Researcher: An arginine stands among the largely hydrophobic residues of a helix on our target, a gene transfer agent family protein. What does a 74-residue minibinder need to suit that surface?

The target sequence is: MAKGTDLTWAGGEHSFLLTIELLRALQDKCDAGPAHVMNRLASGRWYVDDVIQPIRLGLEGGGMDKAEARNLVKRHVEDEPLTLSVLTARTILAAALFGSEDDPVGESEAGEEEPSANLSRAESGGSPVSTDGQASSGKKSDE

The starting binder is: SPVIFSDDDTIEQLEKAIAVYEAFLEKEYPSLDELGKKAGNYNEEFRKSMKKFYEDDKEDLKSLKELLKKKKAQ

Here is the predicted structure of the unmutated complex.
């Protein structure tokens, strides 16, 4: 069972969670994938919904009633300078895209050298490879 | 890119924003950086992006504090 992330933001301190269904809703409202939205926020080229929707949907996913989430977002985000909420929106997306502290499986005592060996062996062997776990976050986040 | 904040932001707005940035830089950024490393998604491009976000966020906090100081002096 997933837990939201407690964040301090303009509306106080609340729990935020973007489930996959909420990420799909965000994607529809922003007309862009969540990683692209995060990059727009980081580069200063954001649209209004790139700021508003991660916060509103995140509050709902964190358990807040939809009417209350809408009222808080109107009062603390929509009726205020949006620039003051860019960090909050980006942080909610980053938590969703990188997972929570309760999600890292495979961490185990890591034993050993882990995957690195596996990955390298998969190919010619010899070459370290950067094909790693991607790296990519996997994306070049360029879009 | 660092955010460009308005001279019209009020003292209360600036104080709230400063608190948000301070909480992020103290708590959330280190946690996100560690999650990225554990998830195996960490790589050089990710590390550069996170470092750039961190530097931009510190510059934002500095800008907010300078605006607040200016506004309190008026």
């Amino acid at each position: 069972m997933a837990k939201g992330t407690d964040l301090t933001w303009a509306g106080g301190e609340h729990s935020f969670l973007l489930t996959i269904e909420l990420l799909r809703a965000l994607q529809d409202k922003c007309d862009a994938g969540p990683a692209h939205v995060m990059n727009r926020l980081a580069s200063g080229r954001w649209y209004v919904d790139d700021v508003i929707q991660p916060i509103r949907l995140g509050l709902e996913g964190g358990g807040m009633d939809k009417a209350e989430a809408r009222n808080l977002v109107k009062r603390h985000v929509e009726d205020e300078p949006l620039t003051l909420s860019v960090l909050t929106a980006r942080t909610i997306l980053a938590a969703a895209l990188f997972g929570s502290e309760d999600d890292p499986v495979g961490e185990s005592e890591a034993g050993e050298e882990e995957p690195s060996a596996n990955l390298s062996r998969a190919e010619s062997g010899g070459s370290p490879v950067s094909t790693d776990g991607q790296a990519s976050s996997g994306k070049k986040s360029d879009e | 890119s660092p955010v460009i904040f308005s001279d019209d932001d009020t003292i209360e707005q600036l104080e709230k924003a400063i608190a948000v940035y301070e909480a992020f830089l103290e708590k959330e950024y280190p946690s996100l950086d560690e999650l990225g490393k554990k998830a195996g998604n960490y790589n050089e491009e990710f590390r550069k992006s996170m470092k750039k976000f961190y530097e931009d966020d510190k510059e934002d906090l500095k800008s907010l504090k300078e605006l607040l100081k200016k506004k309190k002096a008026q």

Modeller: All the structures and binding effects here come from computation, not measurement. Each mutant is compared with the template, meaning the best design so far, and every change is in the binder.

Researcher: Take methionine in place of Gln13, leucine in place of Val20 and tyrosine in place of Ser31.

Modeller: Gln13 hydrogen-bonds to the target's Glu80 and rests against Pro81 and Leu84. Val20 meets target Trp9, while Ser31 has no regular partner. Computed binding goes down sharply, with no reliable placement for the binder. Losing the glutamine's hydrogen bond may contribute, but the changes cannot be separated.

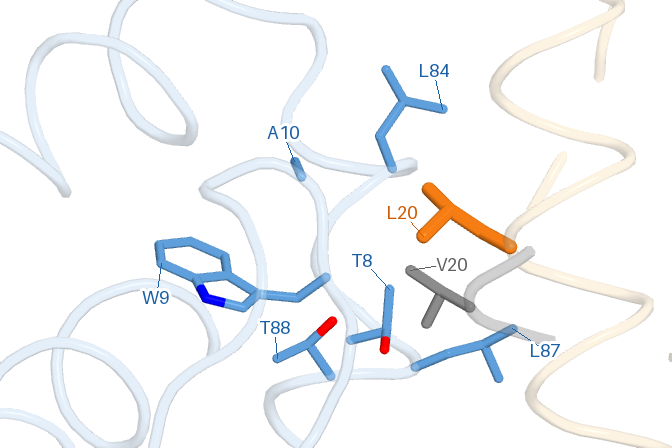
Leucine (orange) in place of Val20 (gray), with target residues in blue, including Trp9, Leu84 and Leu87. Dashes in these pictures mark polar contacts in a single prediction; the text counts only contacts that most of the models share.

Researcher: What about leucine in place of Phe24 and aspartate in place of Ser31?

Modeller: Phe24 lies against the target's Leu87 and Thr91, and Ser31 has no lasting contact. This mutant is far inferior by the score, and its pose is uncertain. Leucine may cover that helical surface less well than a broad ring, though the aspartate could also matter.

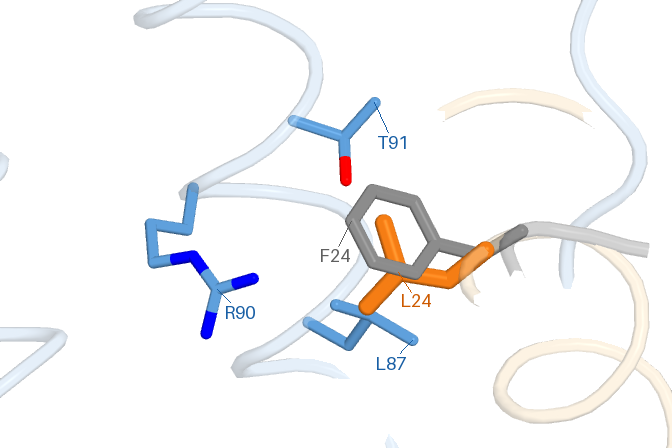
Leucine in place of Phe24, overlaid on the template's pose beside target Leu87, Arg90 and Thr91.

Researcher: And aspartate in place of both Asn43 and Met50?

Modeller: Asn43 is a loop residue without a steady partner, and Met50, in the second helix, grazes target Phe98. The pair is predicted to diminish binding. The binder shifts, and neither aspartate holds a contact. A charge probably suits that aromatic neighbourhood less well than methionine does.

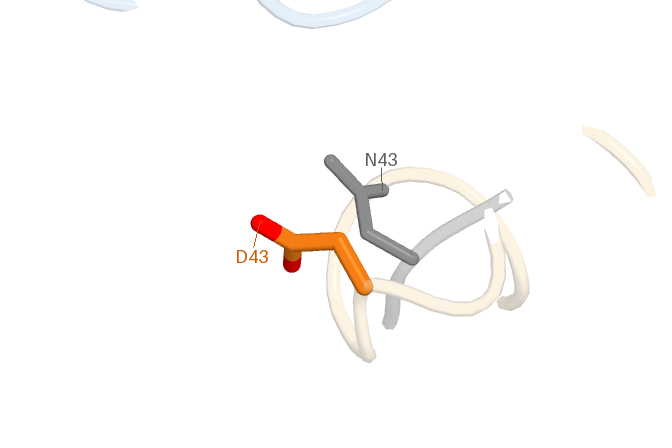
Aspartate in place of Asn43, with no target residue near enough to show.

Researcher: Suppose we have aspartate in place of Pro30 and glutamate in place of Lys69.

Modeller: They sit in the first and second helices respectively, and neither consistently touches the target. Computed binding goes down steeply, leaving no dependable pose. The contacts don't explain this.

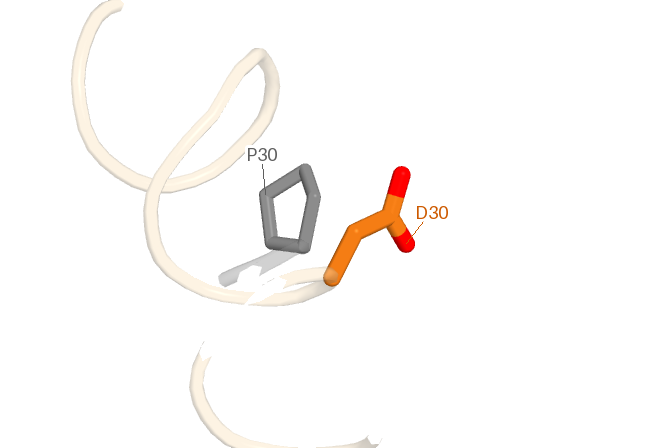
Aspartate in place of Pro30, with no target residue within drawing range.

Researcher: How about methionine in place of Glu28, isoleucine in place of Gly40 and valine in place of Leu64?

Modeller: Glu28 leans on Leu7 in a target strand, Gly40 has no regular contact, and Leu64 brushes target Leu84. By the score, the mutant is greatly inferior, and it cannot be placed with confidence. A branched residue might strain the loop at position 40, but any of the changes could be responsible.

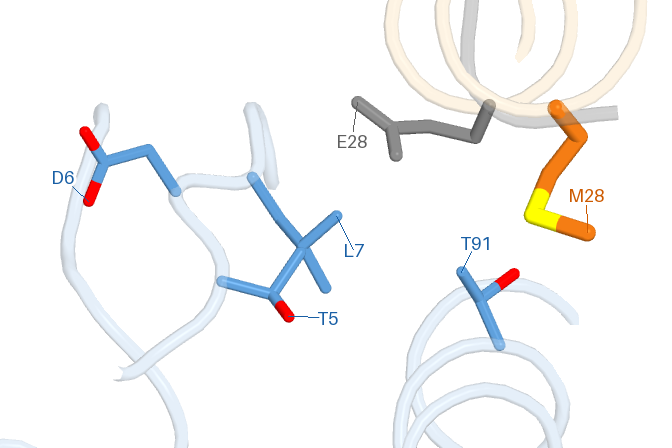
Methionine in place of Glu28, overlaid on the template's pose near target Asp6, Leu7 and Thr91.

Researcher: What happens with valine in place of Ile4 and alanine in place of Asp57?

Modeller: Ile4, in the opening loop, skims target Thr83, and Asp57, in the second helix, forms a salt bridge with target Arg90. Computed binding goes up, and this becomes the template. Val4 still skims Thr83, while Ala57 lightly touches target Leu87. Elsewhere, binder Val20 reaches target Thr8, binder Glu28 hydrogen-bonds to that threonine's backbone, and binder Phe53 trades the target's Ala42 for Leu87. A small, uncharged residue beside Leu87 may let the helices settle better, although the valine's share is unknown.

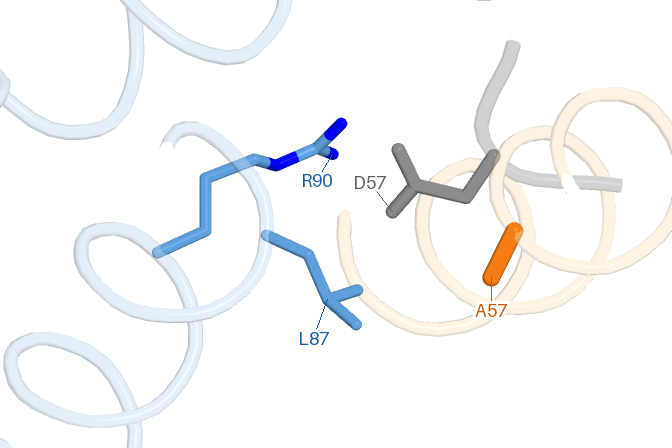
Alanine in place of Asp57, beside target Leu87 and Arg90.

Researcher: Consider tyrosine in place of Phe46 and asparagine in place of Asp56.

Modeller: Phe46 sits against target Phe98, and in this template Asp56 pairs with target Arg90. Computed binding is about level, so neither change is kept. The pose shifts, with Tyr46 still on Phe98 and Asn56 lacking a partner. The salt bridge seems dispensable, unless the tyrosine offsets its loss.

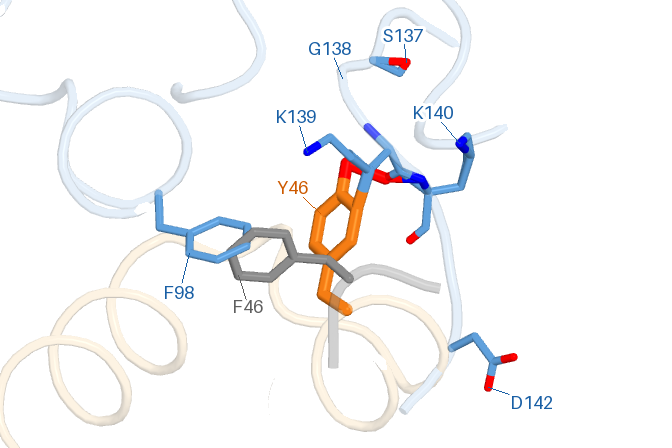
Tyrosine in place of Phe46, with target residues including Phe98, Lys139 and Lys140.

Researcher: And valine in place of Ser1, with aspartate in place of Glu28?

Modeller: Ser1 makes a backbone-to-backbone hydrogen bond with target Ala42, while Glu28 engages the target's Leu7 and Thr8 backbone. The score barely distinguishes this mutant from the template, which stays. Val1 keeps the bond, plausibly because it needs no particular side chain, and touches target Ser43. The shorter Asp28 retains Leu7 but loses its hydrogen bond, and binder Val20 leaves Thr8.

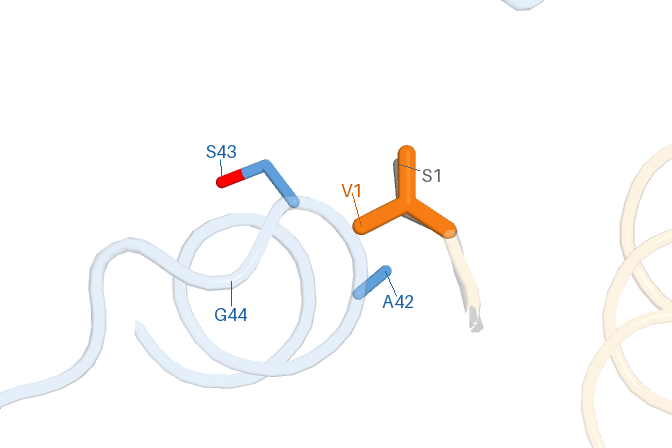
Valine in place of Ser1, beside target Ala42, Ser43 and Gly44.

Researcher: What of serine in place of Lys16 and isoleucine in place of Glu28?

Modeller: Both are in the first helix, Lys16 against target Ala10 and Glu28 against target Leu7 and Thr8. Together they are predicted to diminish binding greatly, and no trustworthy pose emerges. Serine lacks lysine's reach and isoleucine's side chain cannot hydrogen-bond, so the hold on this stretch may loosen at both ends.

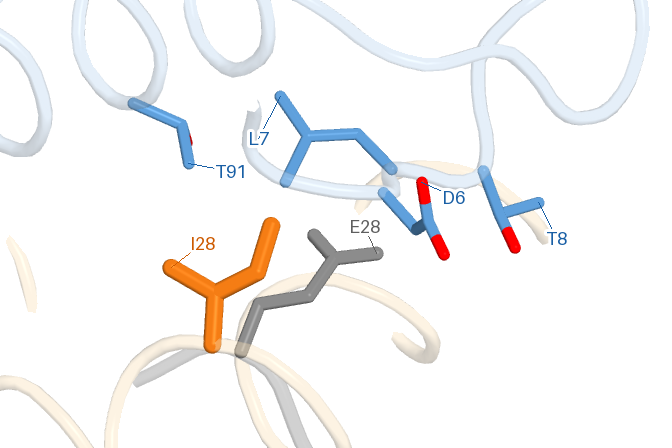
Isoleucine in place of Glu28, overlaid on the template's pose near target Leu7, Thr8 and Thr91.

Researcher: At the same positions, how about tyrosine in place of Lys16 and lysine in place of Glu28?

Modeller: The same contacts with target Ala10, Leu7 and Thr8 are involved. Computed binding goes far down, and the binder's position is unresolved. The bulky ring, the reversed charge or both may fit poorly here.

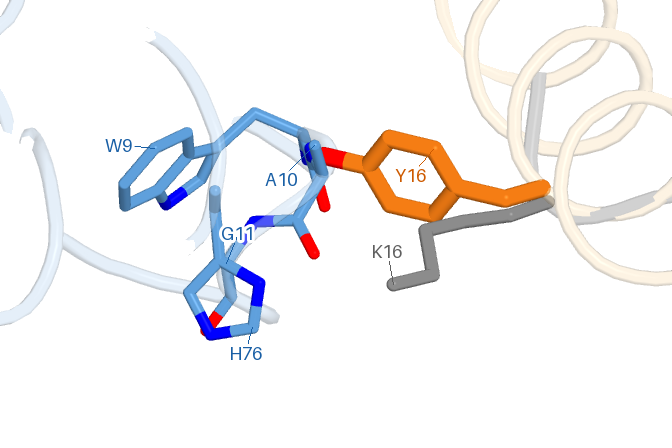
Tyrosine in place of Lys16, overlaid on the template's pose near target Trp9, Ala10 and His76.

Researcher: Now tyrosine in place of both Val20 and Phe46, with threonine in place of Leu35?

Modeller: Val20 rests on target Thr8 and Trp9, Phe46 meets target Phe98, and Leu35 grazes the target from Phe98 to Ser100. The result is much inferior by the score. On the target, Tyr20 adds Ala10, Thr35 meets Gly99 and Tyr46 keeps Phe98. However, binder Ser1 loses its backbone bond and binder Ala23 leaves Thr8. Since Tyr46 is tolerated in another mutant, suspicion falls on crowding at position 20 or the more polar residue at 35.

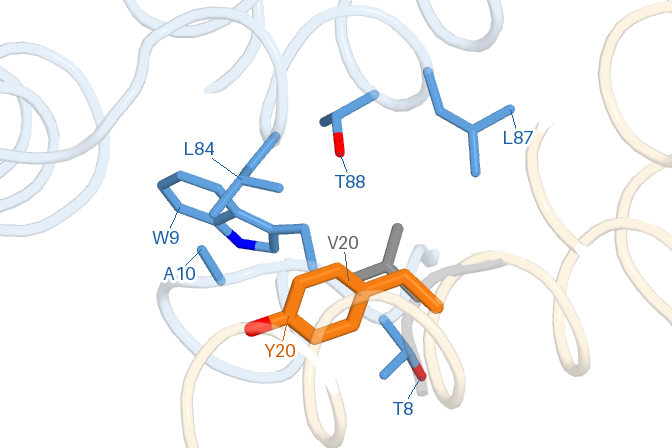
Tyrosine in place of Val20, with target residues including Thr8, Trp9 and Ala10.

Researcher: Take glycine in place of Ser1, leucine in place of Lys27 and threonine in place of Ala57.

Modeller: Ser1 bonds to target Ala42, while Lys27 and Ala57 just reach target Thr8 and Leu87 respectively. Computed binding goes down heavily, without a credible pose. Branched threonine might be awkward beside Leu87, or glycine might loosen the terminus, but neither effect is isolated.

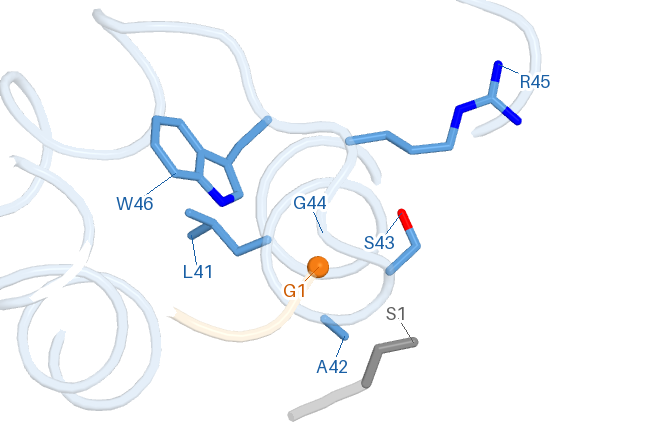
Glycine in place of Ser1, overlaid on the template's pose near target Ala42, Ser43 and Gly44.

Researcher: What about glutamate in place of Ser1 and glycine in place of Ala39?

Modeller: Ser1 has its bond to target Ala42, and Ala39, ending the first helix, brushes target Phe98. Predicted binding is essentially unchanged, and the template stands. Glu1 keeps the bond and meets target Ser43, while Gly39 has no lasting contact. Again, position 1 appears to work mainly through its backbone.

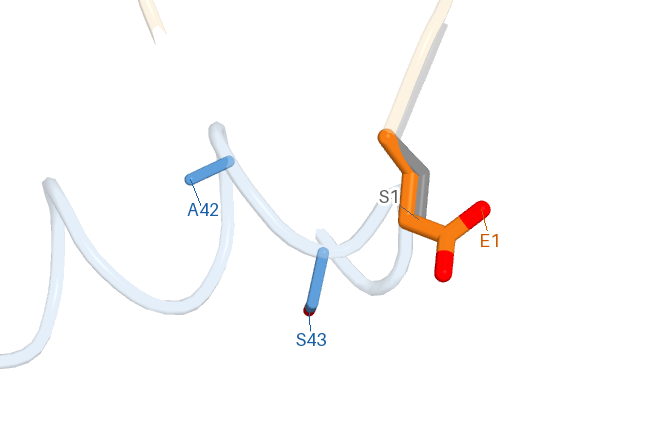
Glutamate in place of Ser1, beside target Ala42 and Ser43.

Researcher: And leucine in place of Ser1, with aspartate in place of Phe53?

Modeller: Ser1 bonds to target Ala42, and Phe53 spreads from the second helix across target Leu87, Arg90 and Thr91. These changes are predicted to diminish binding severely. Asp53 forms a salt bridge with Arg90, but Leu1 only skims the target around Ala42. Binder Val3 loses target Thr83 and Val86, and binder Gln13 loses target Leu84. A charge pair probably cannot replace the ring's broad packing, though the leucine may share the blame.

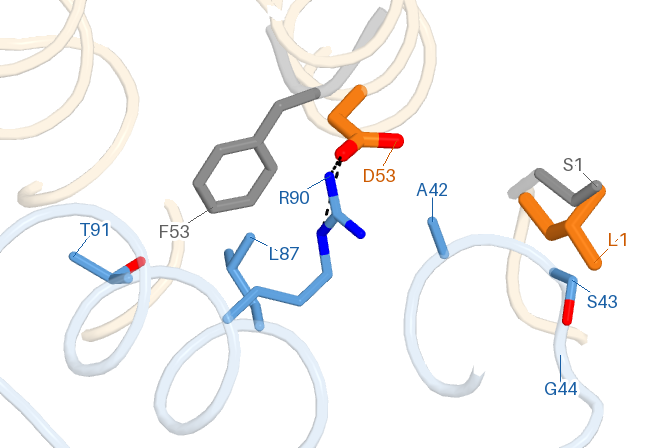
Aspartate in place of Phe53 and leucine in place of Ser1, with target residues including Ala42, Leu87 and Arg90.

Researcher: How does glutamine in place of Glu28 fare with alanine in place of Tyr29?

Modeller: Glu28 engages target Leu7 and Thr8, whereas Tyr29 has no regular partner. The mutant roughly ties by the score and is not adopted. Gln28 hydrogen-bonds to the backbone of target Asp6 and touches Leu7 and Thr91. Binder Phe53 gains target Met38, while binder Leu32 loses target Ala95. A neutral polar group apparently serves at position 28 too.

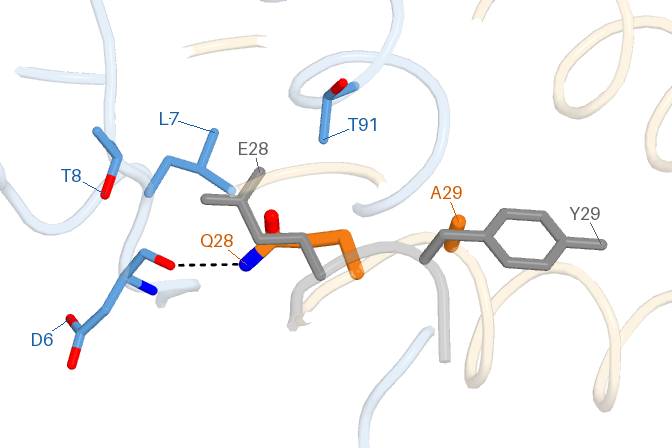
Glutamine in place of Glu28 and alanine in place of Tyr29, with target Asp6, Leu7, Thr8 and Thr91.

Researcher: Consider valine in place of Gln13, tyrosine in place of Phe24 and tryptophan in place of Ser49.

Modeller: On the target, Gln13 engages Glu80, Pro81 and Leu84, Phe24 covers Leu87 and Thr91, and Ser49 grazes Arg90. Computed binding goes down. Val13 keeps only Pro81, Tyr24 preserves the ring's contacts, and Trp49 reaches target Met38 and Asn39. Among other rearrangements, binder Ser1 loses its backbone bond and binder Phe53 moves from target Leu87 to Ala42. The added packing seemingly fails to repay the lost hydrogen bonds.

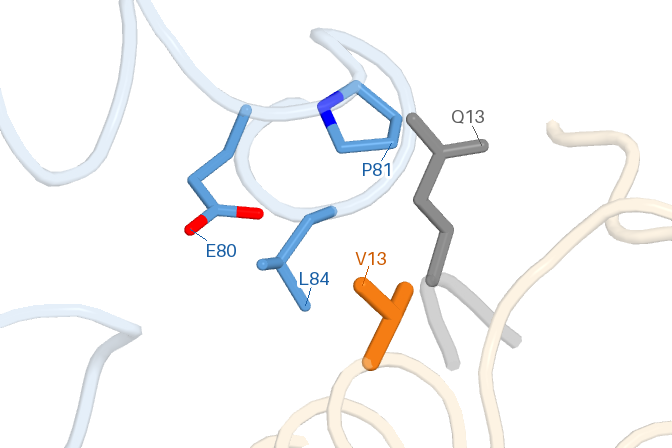
Valine in place of Gln13, beside target Glu80, Pro81 and Leu84.

Researcher: What of leucine in place of Asp9 and threonine in place of Ser49?

Modeller: Asp9, in the opening loop, lightly touches target Pro81 and Leu84, as Ser49 does target Arg90. Computed binding holds steady, so the template remains. Leu9 sits more fully against the same partners, and Thr49 meets target Phe98. Extra packing at these spots seems to add little.

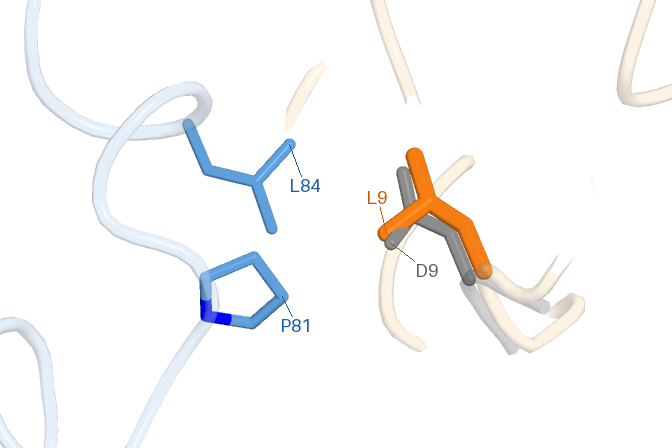
Leucine in place of Asp9, beside target Pro81 and Leu84.

Researcher: Suppose we have isoleucine in place of Asp33, alanine in place of Gly36 and lysine in place of Leu67.

Modeller: Gly36 brushes target Phe98, and the others have no steady contact. This mutant is superior by the score and becomes the template. The new residues touch no more than the old, but binder Leu35 gains target Ala95, binder Ala39 gains target Gly99, and binder Asn41 hydrogen-bonds to the Phe98 backbone. Alanine favors a helix more than glycine does, so it may steady this end of the first helix, though credit belongs to the changes as a group.

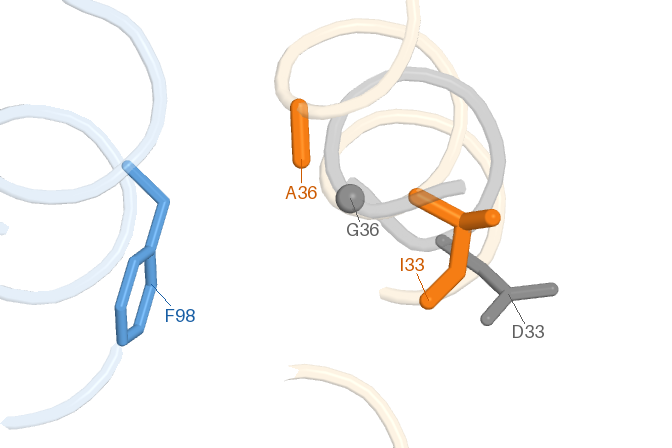
Alanine in place of Gly36 and isoleucine in place of Asp33, with target Phe98.

Researcher: And tyrosine in place of Ala17, with isoleucine in place of both Glu28 and Leu35?

Modeller: On the target, Ala17 skims Leu84, Glu28 engages Leu7 and Thr8, and Leu35 lies on Ala95 and Gly99. Computed binding goes down by a wide margin. Tyr17 meets target Ala10 and Leu84 and hydrogen-bonds to Glu80, but Ile28 keeps only Leu7, and Ile35 makes merely glancing contacts. The binder's Phe5, Asp9 and Gln13 lose the target's Thr83, Leu84 and Pro81 respectively. The tyrosine may wedge that region away, and the isoleucines may fit poorly too.

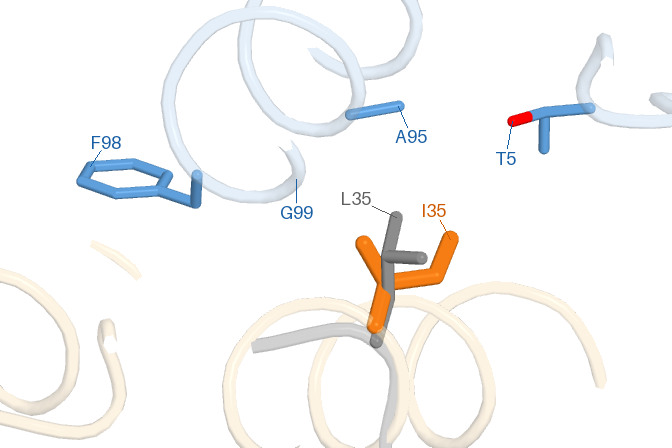
Isoleucine in place of Leu35, near target Thr5, Ala95, Phe98 and Gly99.

Researcher: Where does that leave the design?

Modeller: The best overall carries valine in place of Ile4, isoleucine in place of Asp33, alanine in place of both Gly36 and Asp57, and lysine in place of Leu67. It is far superior to the start by the score, and its interface is predicted with confidence.

Its sequence is: SPVVFSDDDTIEQLEKAIAVYEAFLEKEYPSLIELAKKAGNYNEEFRKSMKKFYEDAKEDLKSLKEKLKKKKAQ

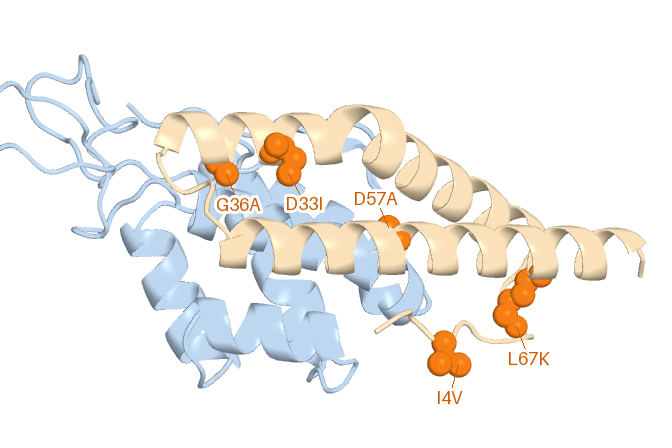
The whole final complex, with the target pale blue, the binder pale orange and side chains that differ from the start as orange spheres.

Researcher: What does this target want from a binder?

Modeller: The predictions favor a hydrophobic face along the target helix from Thr83 to Gly99. The binder's Val3 and Phe5 cover one end, and its Leu32, Leu35, Phe46 and Met50 the other. Between them, the rings of binder Phe24 and Phe53 lie over target Leu87 and Thr91.

Hydrogen bonds border that face: binder Gln13 to target Glu80, and the binder's Glu28, Asn41 and first residue to the target backbone. Position 28 does best with glutamate, aspartate or glutamine, while position 1 accepts serine, valine or glutamate. Target Arg90 pairs with binder Asp56, yet packing around that arginine seems to count for more than a salt bridge.

The predictions also lean toward small side chains at binder positions 17, 20 and 57, and a helix-friendly one at 36. They disfavor acids at 50 and 53, and bulk that gains local contacts while dislodging others. Because every mutant combines changes, each of these preferences remains an inference.